# Nanobody edits against a DUF4440 domain-containing protein

Target, a DUF4440 domain-containing protein or possibly one domain of it: MGKDVTTGTGDDVQADILAIHEQWSTAIVSNDAERIGRFMADDWVIVSDSGITSKEQFLSIIQSGELTHSTFDRVNDARVRTYGDTAVLTARLTNTAHYRGRQFDADEWTTDVFVRRNGRWLCVLSHITAAATP

Starting nanobody (VHH), numbered sequentially along the chain: QVQLVESGGGLVQAGGSLRLSCAASGSISSTNTRGWYRQAPGKQRELVAAINNGGITNYADSVKGRFTISRDNAKNTVYLQMNSLKPGDTAVYYCNLLTYSFGFIEEYWGQGTQVTVSS

Here is the predicted structure of the unmutated complex.
Amino acid sequence: MGKDVTTGTGDDVQADILAIHEQWSTAIVSNDAERIGRFMADDWVIVSDSGITSKEQFLSIIQSGELTHSTFDRVNDARVRTYGDTAVLTARLTNTAHYRGRQFDADEWTTDVFVRRNGRWLCVLSHITAAATP
Amino acid sequence: QVQLVESGGGLVQAGGSLRLSCAASGSISSTNTRGWYRQAPGKQRELVAAINNGGITNYADSVKGRFTISRDNAKNTVYLQMNSLKPGDTAVYYCNLLTYSFGFIEEYWGQGTQVTVSS
Repeated sequence: MGKDVTTGTGDDVQADILAIHEQWSTAIVSNDAERIGRFMADDWVIVSDSGITSKEQFLSIIQSGELTHSTFDRVNDARVRTYGDTAVLTARLTNTAHYRGRQFDADEWTTDVFVRRNGRWLCVLSHITAAATP
Repeated sequence: QVQLVESGGGLVQAGGSLRLSCAASGSISSTNTRGWYRQAPGKQRELVAAINNGGITNYADSVKGRFTISRDNAKNTVYLQMNSLKPGDTAVYYCNLLTYSFGFIEEYWGQGTQVTVSS
């Protein structure tokens, strides 16, 4: 049965991106590298003050069990802007990570760029900047 | 390039106190954890105390209540206040820095400072 295809506008895309980001955040604290990777394009990278880290580099340290996240939370309303098949989400996020028994607490402004491919939104780029201390 | 320089070690009588300092030179990623390890002759290096950038601390059971770790982020310095020292605390003390930026971990060690507790 051919049915109406409801093409989303900016509001629909914004809701989709927010839901995807929440699902990705949940996947991160599951520490399941395959689950986390489903939200990421194959060529995804993250840019930080340490440089550029690839999807493979990021997921391998999680898969090995050396790095875990116990929290990963958005602490403000995210800003989402849509540019056709590209969407940009910016939010302030906190996380708790553990590496070899050492705890890290991060508070960061994060920008995630999503691209729609075959009806599916994938993150292609993340950028983080440490939040300024009040 | 981060370099860690320890100071404050020395010889002290049992029951005495020492304060170790570890200054970091260079630019440190804001998401990090600083720590002190120690190694006595013939023993494995062990974690003594750790403190992250948010002030969360962790201590070895053998030093709880006697040692206090603290940090001064403006000076890029971490301190270990060691009170009620015992001969079993004799060791080389090493400061440690781990930094994390989403899948990128860097680890740095100081050269060590000797602490000797005489009976």

All structures and changes in binding described here came from computation, and none was measured.

## Y100N

The starting nanobody served as the first reference. Its Tyr100, in CDR3, packed against target Leu67, Ala97 and Phe104 and formed a hydrogen bond with His69. Replacing it with asparagine was predicted to impair binding severely, and the edit was dropped. No reliable complex emerged. In this sequence background, a short amide may have been unable to make up for the ring's contacts.

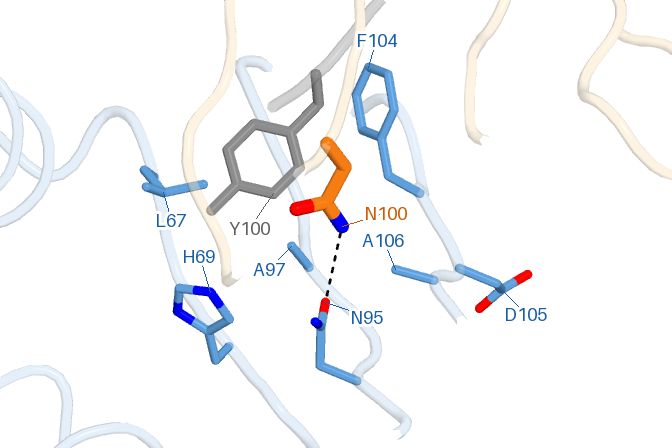
Y100N near target Leu67, His69, Ala97 and Phe104, with the old side chain in gray, the new one in orange and target residues in blue. Here and below, any dashes link polar atoms that lie close in one sampled model; the text counts only contacts that most of the models share.

## A50Y

Binder Ala50, in CDR2, only grazed target Arg102. With tyrosine there, predicted binding was essentially unchanged, so alanine stayed. The ring lay against Arg102, and the tyrosine hydrogen-bonded to the backbone of target Gln103. The position evidently had room for a large side chain, though the added contacts brought no clear benefit.

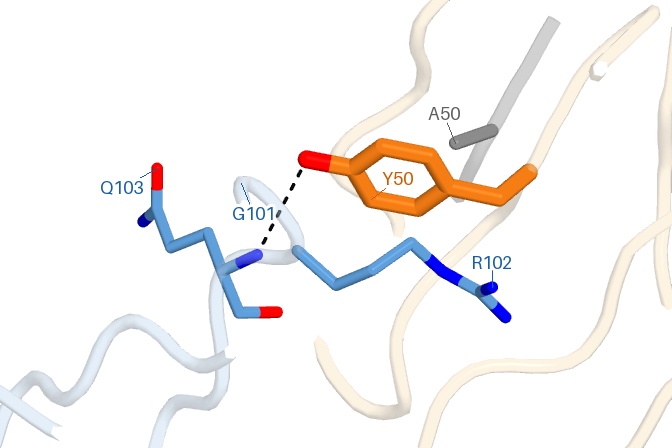
A50Y beside target Gly101, Arg102 and Gln103.

## G103S

Gly103 in the binder's CDR3 made marginal contact with target Thr53, Phe58, Ile61 and Leu67. An edit to serine was predicted to leave binding about the same and was not kept. Serine rested against Thr53 and Phe58. Nearby, binder Tyr100 gained a hydrogen bond to target Asn95 and contact with Ala106, while binder Phe102 reached target His69. The loop apparently accommodated a small side chain without profiting from it.

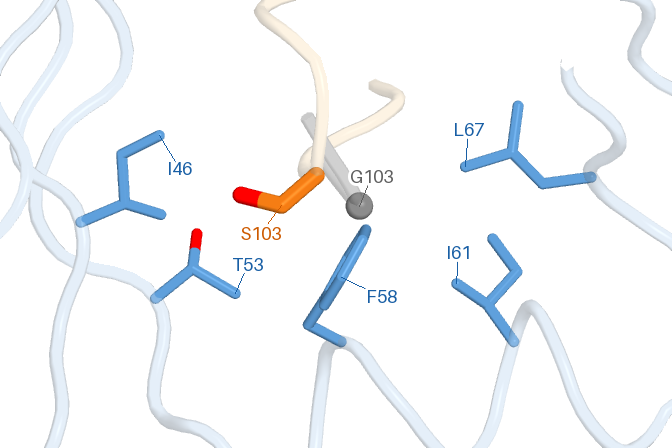
G103S among target Thr53, Phe58, Ile61 and Leu67.

## F102Y

Binder Phe102, in CDR3, sat in a hydrophobic cluster formed by target Ile46, Phe72 and Ile128, all on strands, and the helical Phe58. Changing it to tyrosine made no appreciable difference to predicted binding, and the reference stood.

Tyrosine kept the cluster contacts except for Phe72, added packing against target Glu108, and hydrogen-bonded to Asn95 and Glu108. Its backbone bonded to target Thr53, and binder Ser30 gained a bond to target Asp49. The new bonds may only have repaid the cost of taking a hydroxyl out of water.

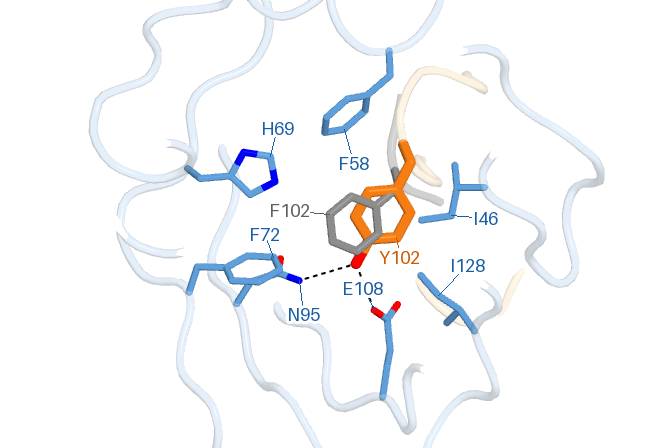
F102Y with target Ile46, Phe58, Phe72, Asn95, Glu108 and Ile128.

## Y100W

This design put tryptophan in place of binder Tyr100, the residue touching target Leu67, His69, Ala97 and Phe104. The edit was predicted to impair binding greatly and was discarded. The position of the nanobody became too uncertain for contacts to be read. The larger indole may have fitted poorly, and it lacked the tyrosine hydroxyl.

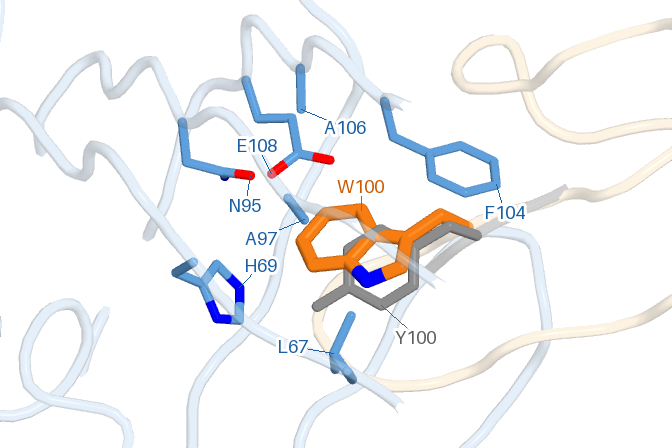
Y100W near target Leu67, His69, Ala97 and Phe104.

## I105M

Ile105, in the binder's CDR3, packed against Tyr99 on a target strand. Methionine in its place was predicted to impair binding sharply, so isoleucine was retained. The design gave no dependable pose, and a single contact hardly explained so large an effect. One possibility was that the stiff, β-branched isoleucine helped shape CDR3 in a way that flexible methionine could not.

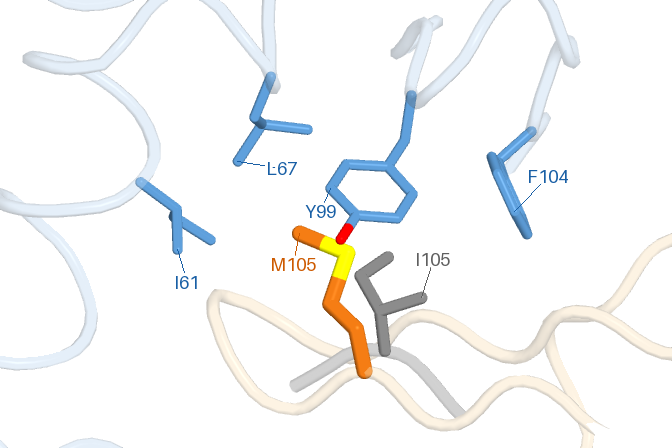
I105M near target Ile61, Leu67, Tyr99 and Phe104.

## F102L

Leucine replaced binder Phe102, whose ring lay among target Ile46, Phe58, Phe72 and Ile128. This was predicted to impair binding, and the reference kept phenylalanine. Leucine still touched Ile46 and Phe58 and picked up His69, but it lost Phe72 and Ile128. Since tyrosine had been tolerated, the cluster seemed to need the size and flat surface of an aromatic ring, beyond hydrophobicity alone.

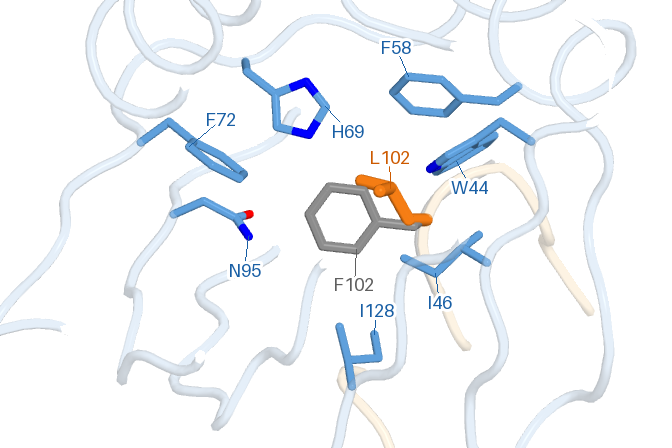
F102L with target Ile46, Phe58, His69, Phe72 and Ile128.

## Y100I

Binder Tyr100, with its hydrogen bond to target His69 and its packing on Leu67, Ala97 and Phe104, was changed to isoleucine. The model predicted that this would impair binding, and the edit was set aside. Isoleucine kept Leu67 and Phe104 and reached target Tyr99, while binder Ile105 gained contact with target Ile61. The His69 bond and the Ala97 contact were gone, and in this background the new nonpolar contacts apparently fell short of replacing them.

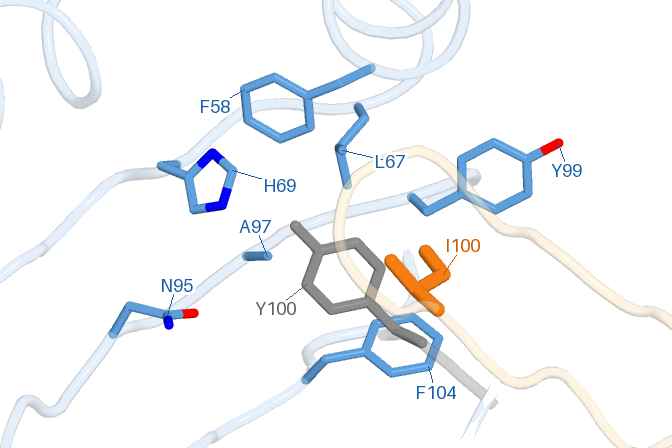
Y100I with target Leu67, His69, Ala97, Tyr99 and Phe104.

## N52Y

Asn52 in the binder's CDR2 hydrogen-bonded to Asp105 on a target strand. Tyrosine at this position was predicted to impair binding drastically and was not adopted. No trustworthy arrangement of the two proteins was found. A compact amide can donate a hydrogen bond to a carboxylate at close range, whereas the much longer tyrosine probably lost that geometry and crowded the strand.

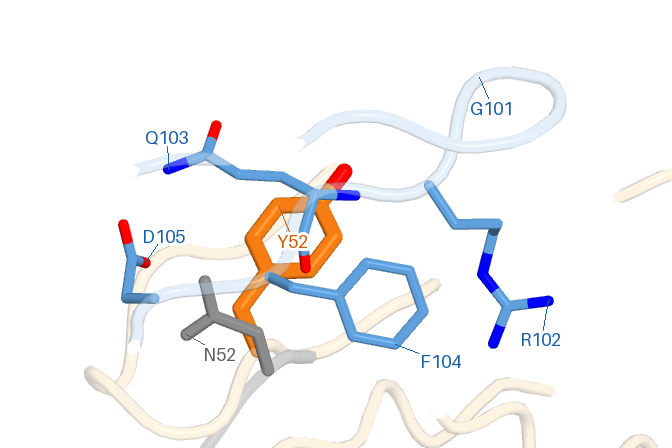
N52Y, with the variant laid onto the earlier design's pose, beside target Arg102, Gln103, Phe104 and Asp105.

## Y100T

Threonine was substituted for binder Tyr100, which in the reference still contacted target Leu67, His69, Ala97 and Phe104. The edit was predicted to impair binding by a wide margin and was abandoned. The complex could not be modelled with confidence, leaving the cause open. Although threonine has a hydroxyl, it was presumably too short to stand in for tyrosine in this background.

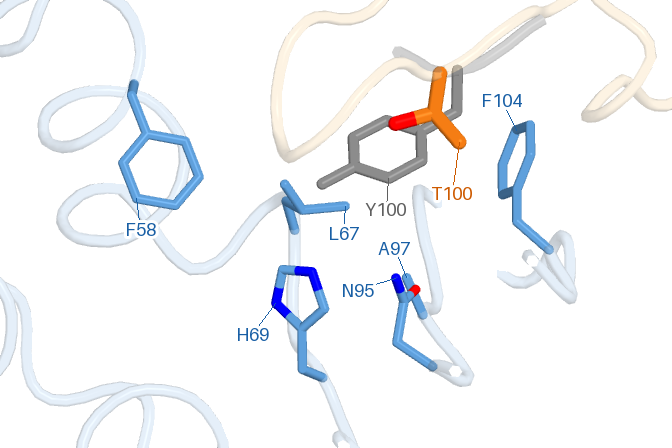
Y100T near target Leu67, His69, Ala97 and Phe104.

## N58I

Binder Asn58, in CDR2, had no consistent contact with the target. Exchanging it for isoleucine was predicted to improve binding, and this design became the reference. Isoleucine only brushed Gly101 in a target loop, while binder Glu107 formed a salt bridge with the neighbouring target Arg100. So light a touch did not explain the gain. The effect may have been indirect, perhaps through the preference of β-branched residues for an extended backbone.

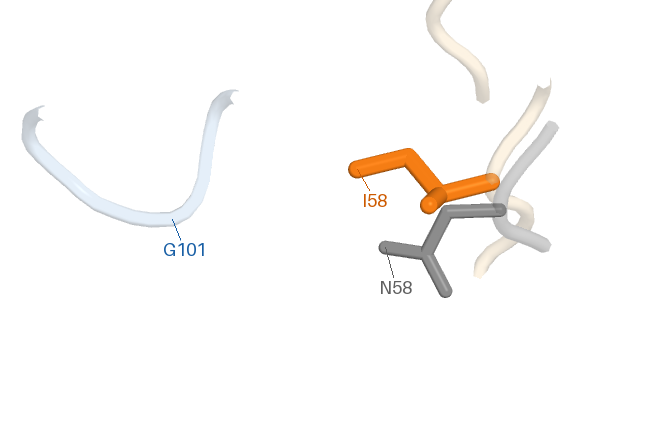
N58I near target Gly101.

## L98G

In the N58I reference, Leu98 of the binder's CDR3 packed against target Tyr99, Arg102 and Phe104. Cutting it back to glycine was predicted to impair binding, so leucine remained.

Glycine made only faint contact with Arg102 and Phe104. Binder Thr33 also lost both of its hydrogen bonds to target Arg102, and binder Ala50 no longer packed against that arginine. New links appeared, from Thr33 to the target Gln103 backbone and a salt bridge from binder Glu107 to Arg102, but they did not compensate. Leucine probably both supplied nonpolar surface and held the arginine where its other partners could reach it.

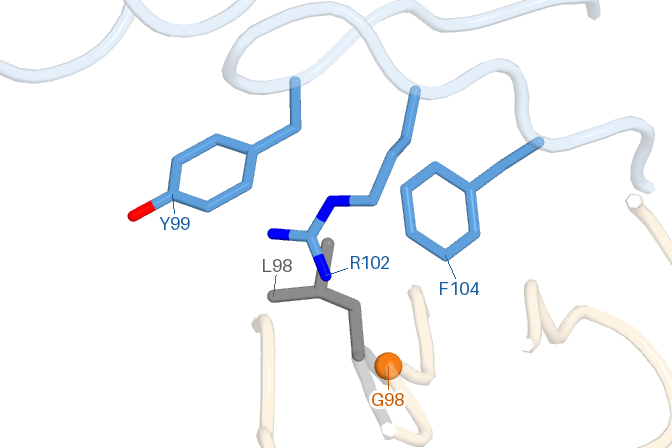
L98G with target Tyr99, Arg102 and Phe104.

## T33S

Binder Thr33, in CDR1, hydrogen-bonded to target Arg102 through both backbone and side chain, and it packed against Arg102 and Phe104. Serine, which is smaller by one methyl group, was predicted to improve binding. The edit was carried forward, making N58I+T33S the reference. Serine made all the same contacts, so these offered no explanation. Removing the methyl may have eased crowding while preserving the hydroxyl.

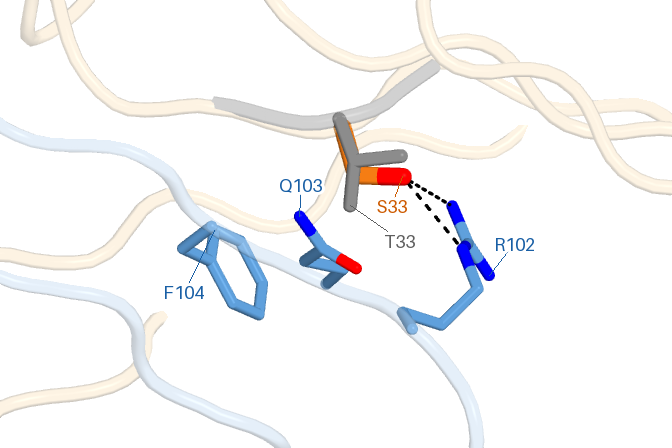
T33S beside target Arg102, Gln103 and Phe104.

## Y100N again

Asparagine was placed at binder position 100 once more, now alongside N58I+T33S. In this reference, Tyr100 still packed against target Leu67, Ala97 and Phe104 and bonded to His69. Here the edit was predicted to improve binding, and N58I+T33S+Y100N took over as the reference.

Asparagine touched only target Phe104. Binder Phe102 lost its contact with target His69, and binder Ile105 lost its contact with target Phe104. The shrinking contacts did not account for the improvement. Because the same edit had been so damaging in the starting sequence, its effect evidently depended on N58I, T33S or both, which no design separated. A better-seated nanobody may have been able to do without the ring.

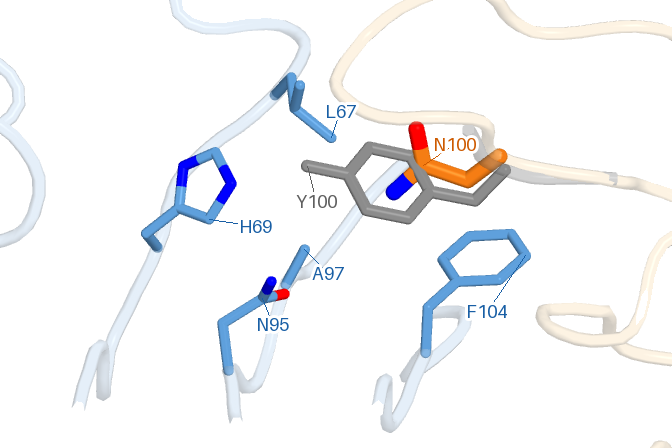
Y100N in the N58I+T33S background, with target Leu67, His69, Ala97 and Phe104.

## S101I

Ser101 in the binder's CDR3 hydrogen-bonded to Ser50 in a target loop. An isoleucine here was predicted to impair binding and was not taken forward. It packed against target Ser48 and Ile128, but the hydrogen bond was lost. The polar loop likely suited a small hydroxyl-bearing partner better than a bulky hydrocarbon.

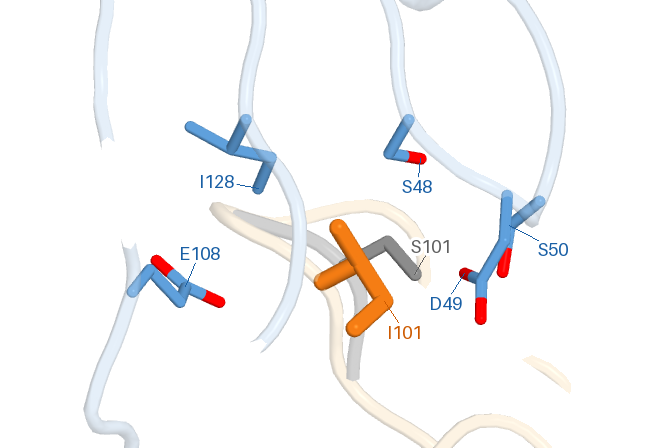
S101I with target Ser48, Asp49, Ser50 and Ile128.

## F104T

The binder's own Phe104, in CDR3, lay against target Ser50 and Thr53. Predicted binding held roughly steady when it became threonine, and the reference was unchanged. Threonine traded the packing for a hydrogen bond to Thr53, a reasonable match for these small polar residues. The aromatic ring appeared to be dispensable.

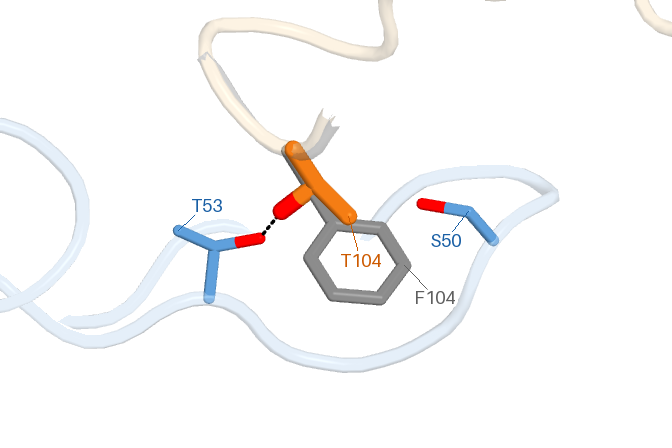
F104T beside target Ser50 and Thr53.

## F104L

Leucine was then tried in place of binder Phe104, the ring resting on target Ser50 and Thr53. It was predicted neither to improve nor to impair binding noticeably, so phenylalanine stayed. Leucine retained only the Ser50 contact. With aromatic, aliphatic and polar side chains faring alike, this position probably contributed little.

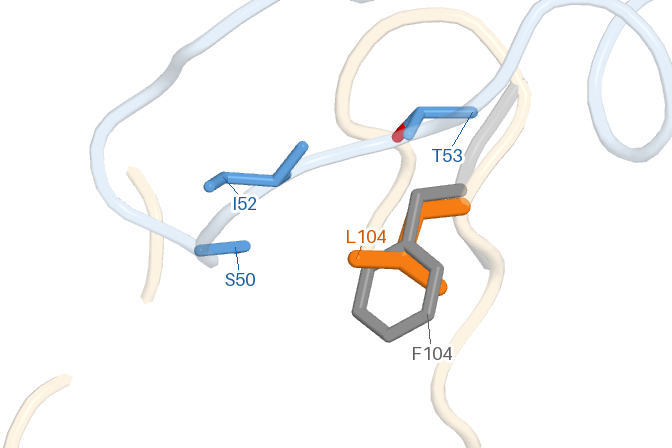
F104L beside target Ser50, Ile52 and Thr53.

## N58I+T33S+Y100N

The best design combined these three edits. It was predicted to improve binding greatly over the starting nanobody, and its interface was modelled with confidence.

Final sequence: QVQLVESGGGLVQAGGSLRLSCAASGSISSTNSRGWYRQAPGKQRELVAAINNGGITIYADSVKGRFTISRDNAKNTVYLQMNSLKPGDTAVYYCNLLTNSFGFIEEYWGQGTQVTVSS

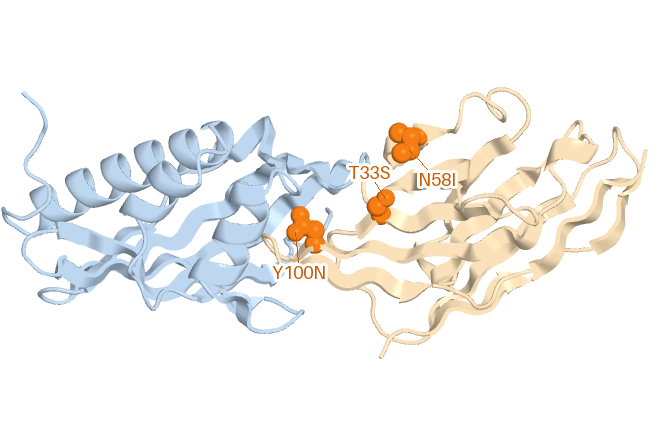
The whole final complex, with the target in pale blue, the binder in pale orange and the side chains that differ from the start as orange spheres.

## What this target wants from a binder

The predictions favored a binder that surrounded the target strand running from Arg102 to Asp105. In the final design, binder Ser33, Tyr37 and Asn96 hydrogen-bonded to Arg102, with Ala50 and Leu98 packed against it. Binder Thr31, Ser33, Leu98 and Asn100 covered target Phe104, while binder Asn52 and Asn53 bonded to the side chain and backbone of Asp105, respectively. The preferred side chains were a small hydroxyl at binder position 33, a compact amide at 52 and a substantial nonpolar group at 98.

A second anchor was an aromatic ring at binder position 102, finally lodged among target Trp44, Ile46, Phe58 and Phe72. Around it, the predictions favored serine at binder position 101 facing target Ser50, and isoleucine at 105 against target Tyr99. Isoleucine at binder position 58 helped despite minimal contact, whereas positions 50, 103 and 104 tolerated the edits tried without gain.

The predictions argued against tyrosine at binder position 52, glycine at 98, isoleucine at 101, leucine at 102 and methionine at 105. Position 100 depended on context: tyrosine beat every alternative tried in the starting sequence, yet asparagine was favored once N58I+T33S was present. Extra contacts alone were a poor guide to predicted binding.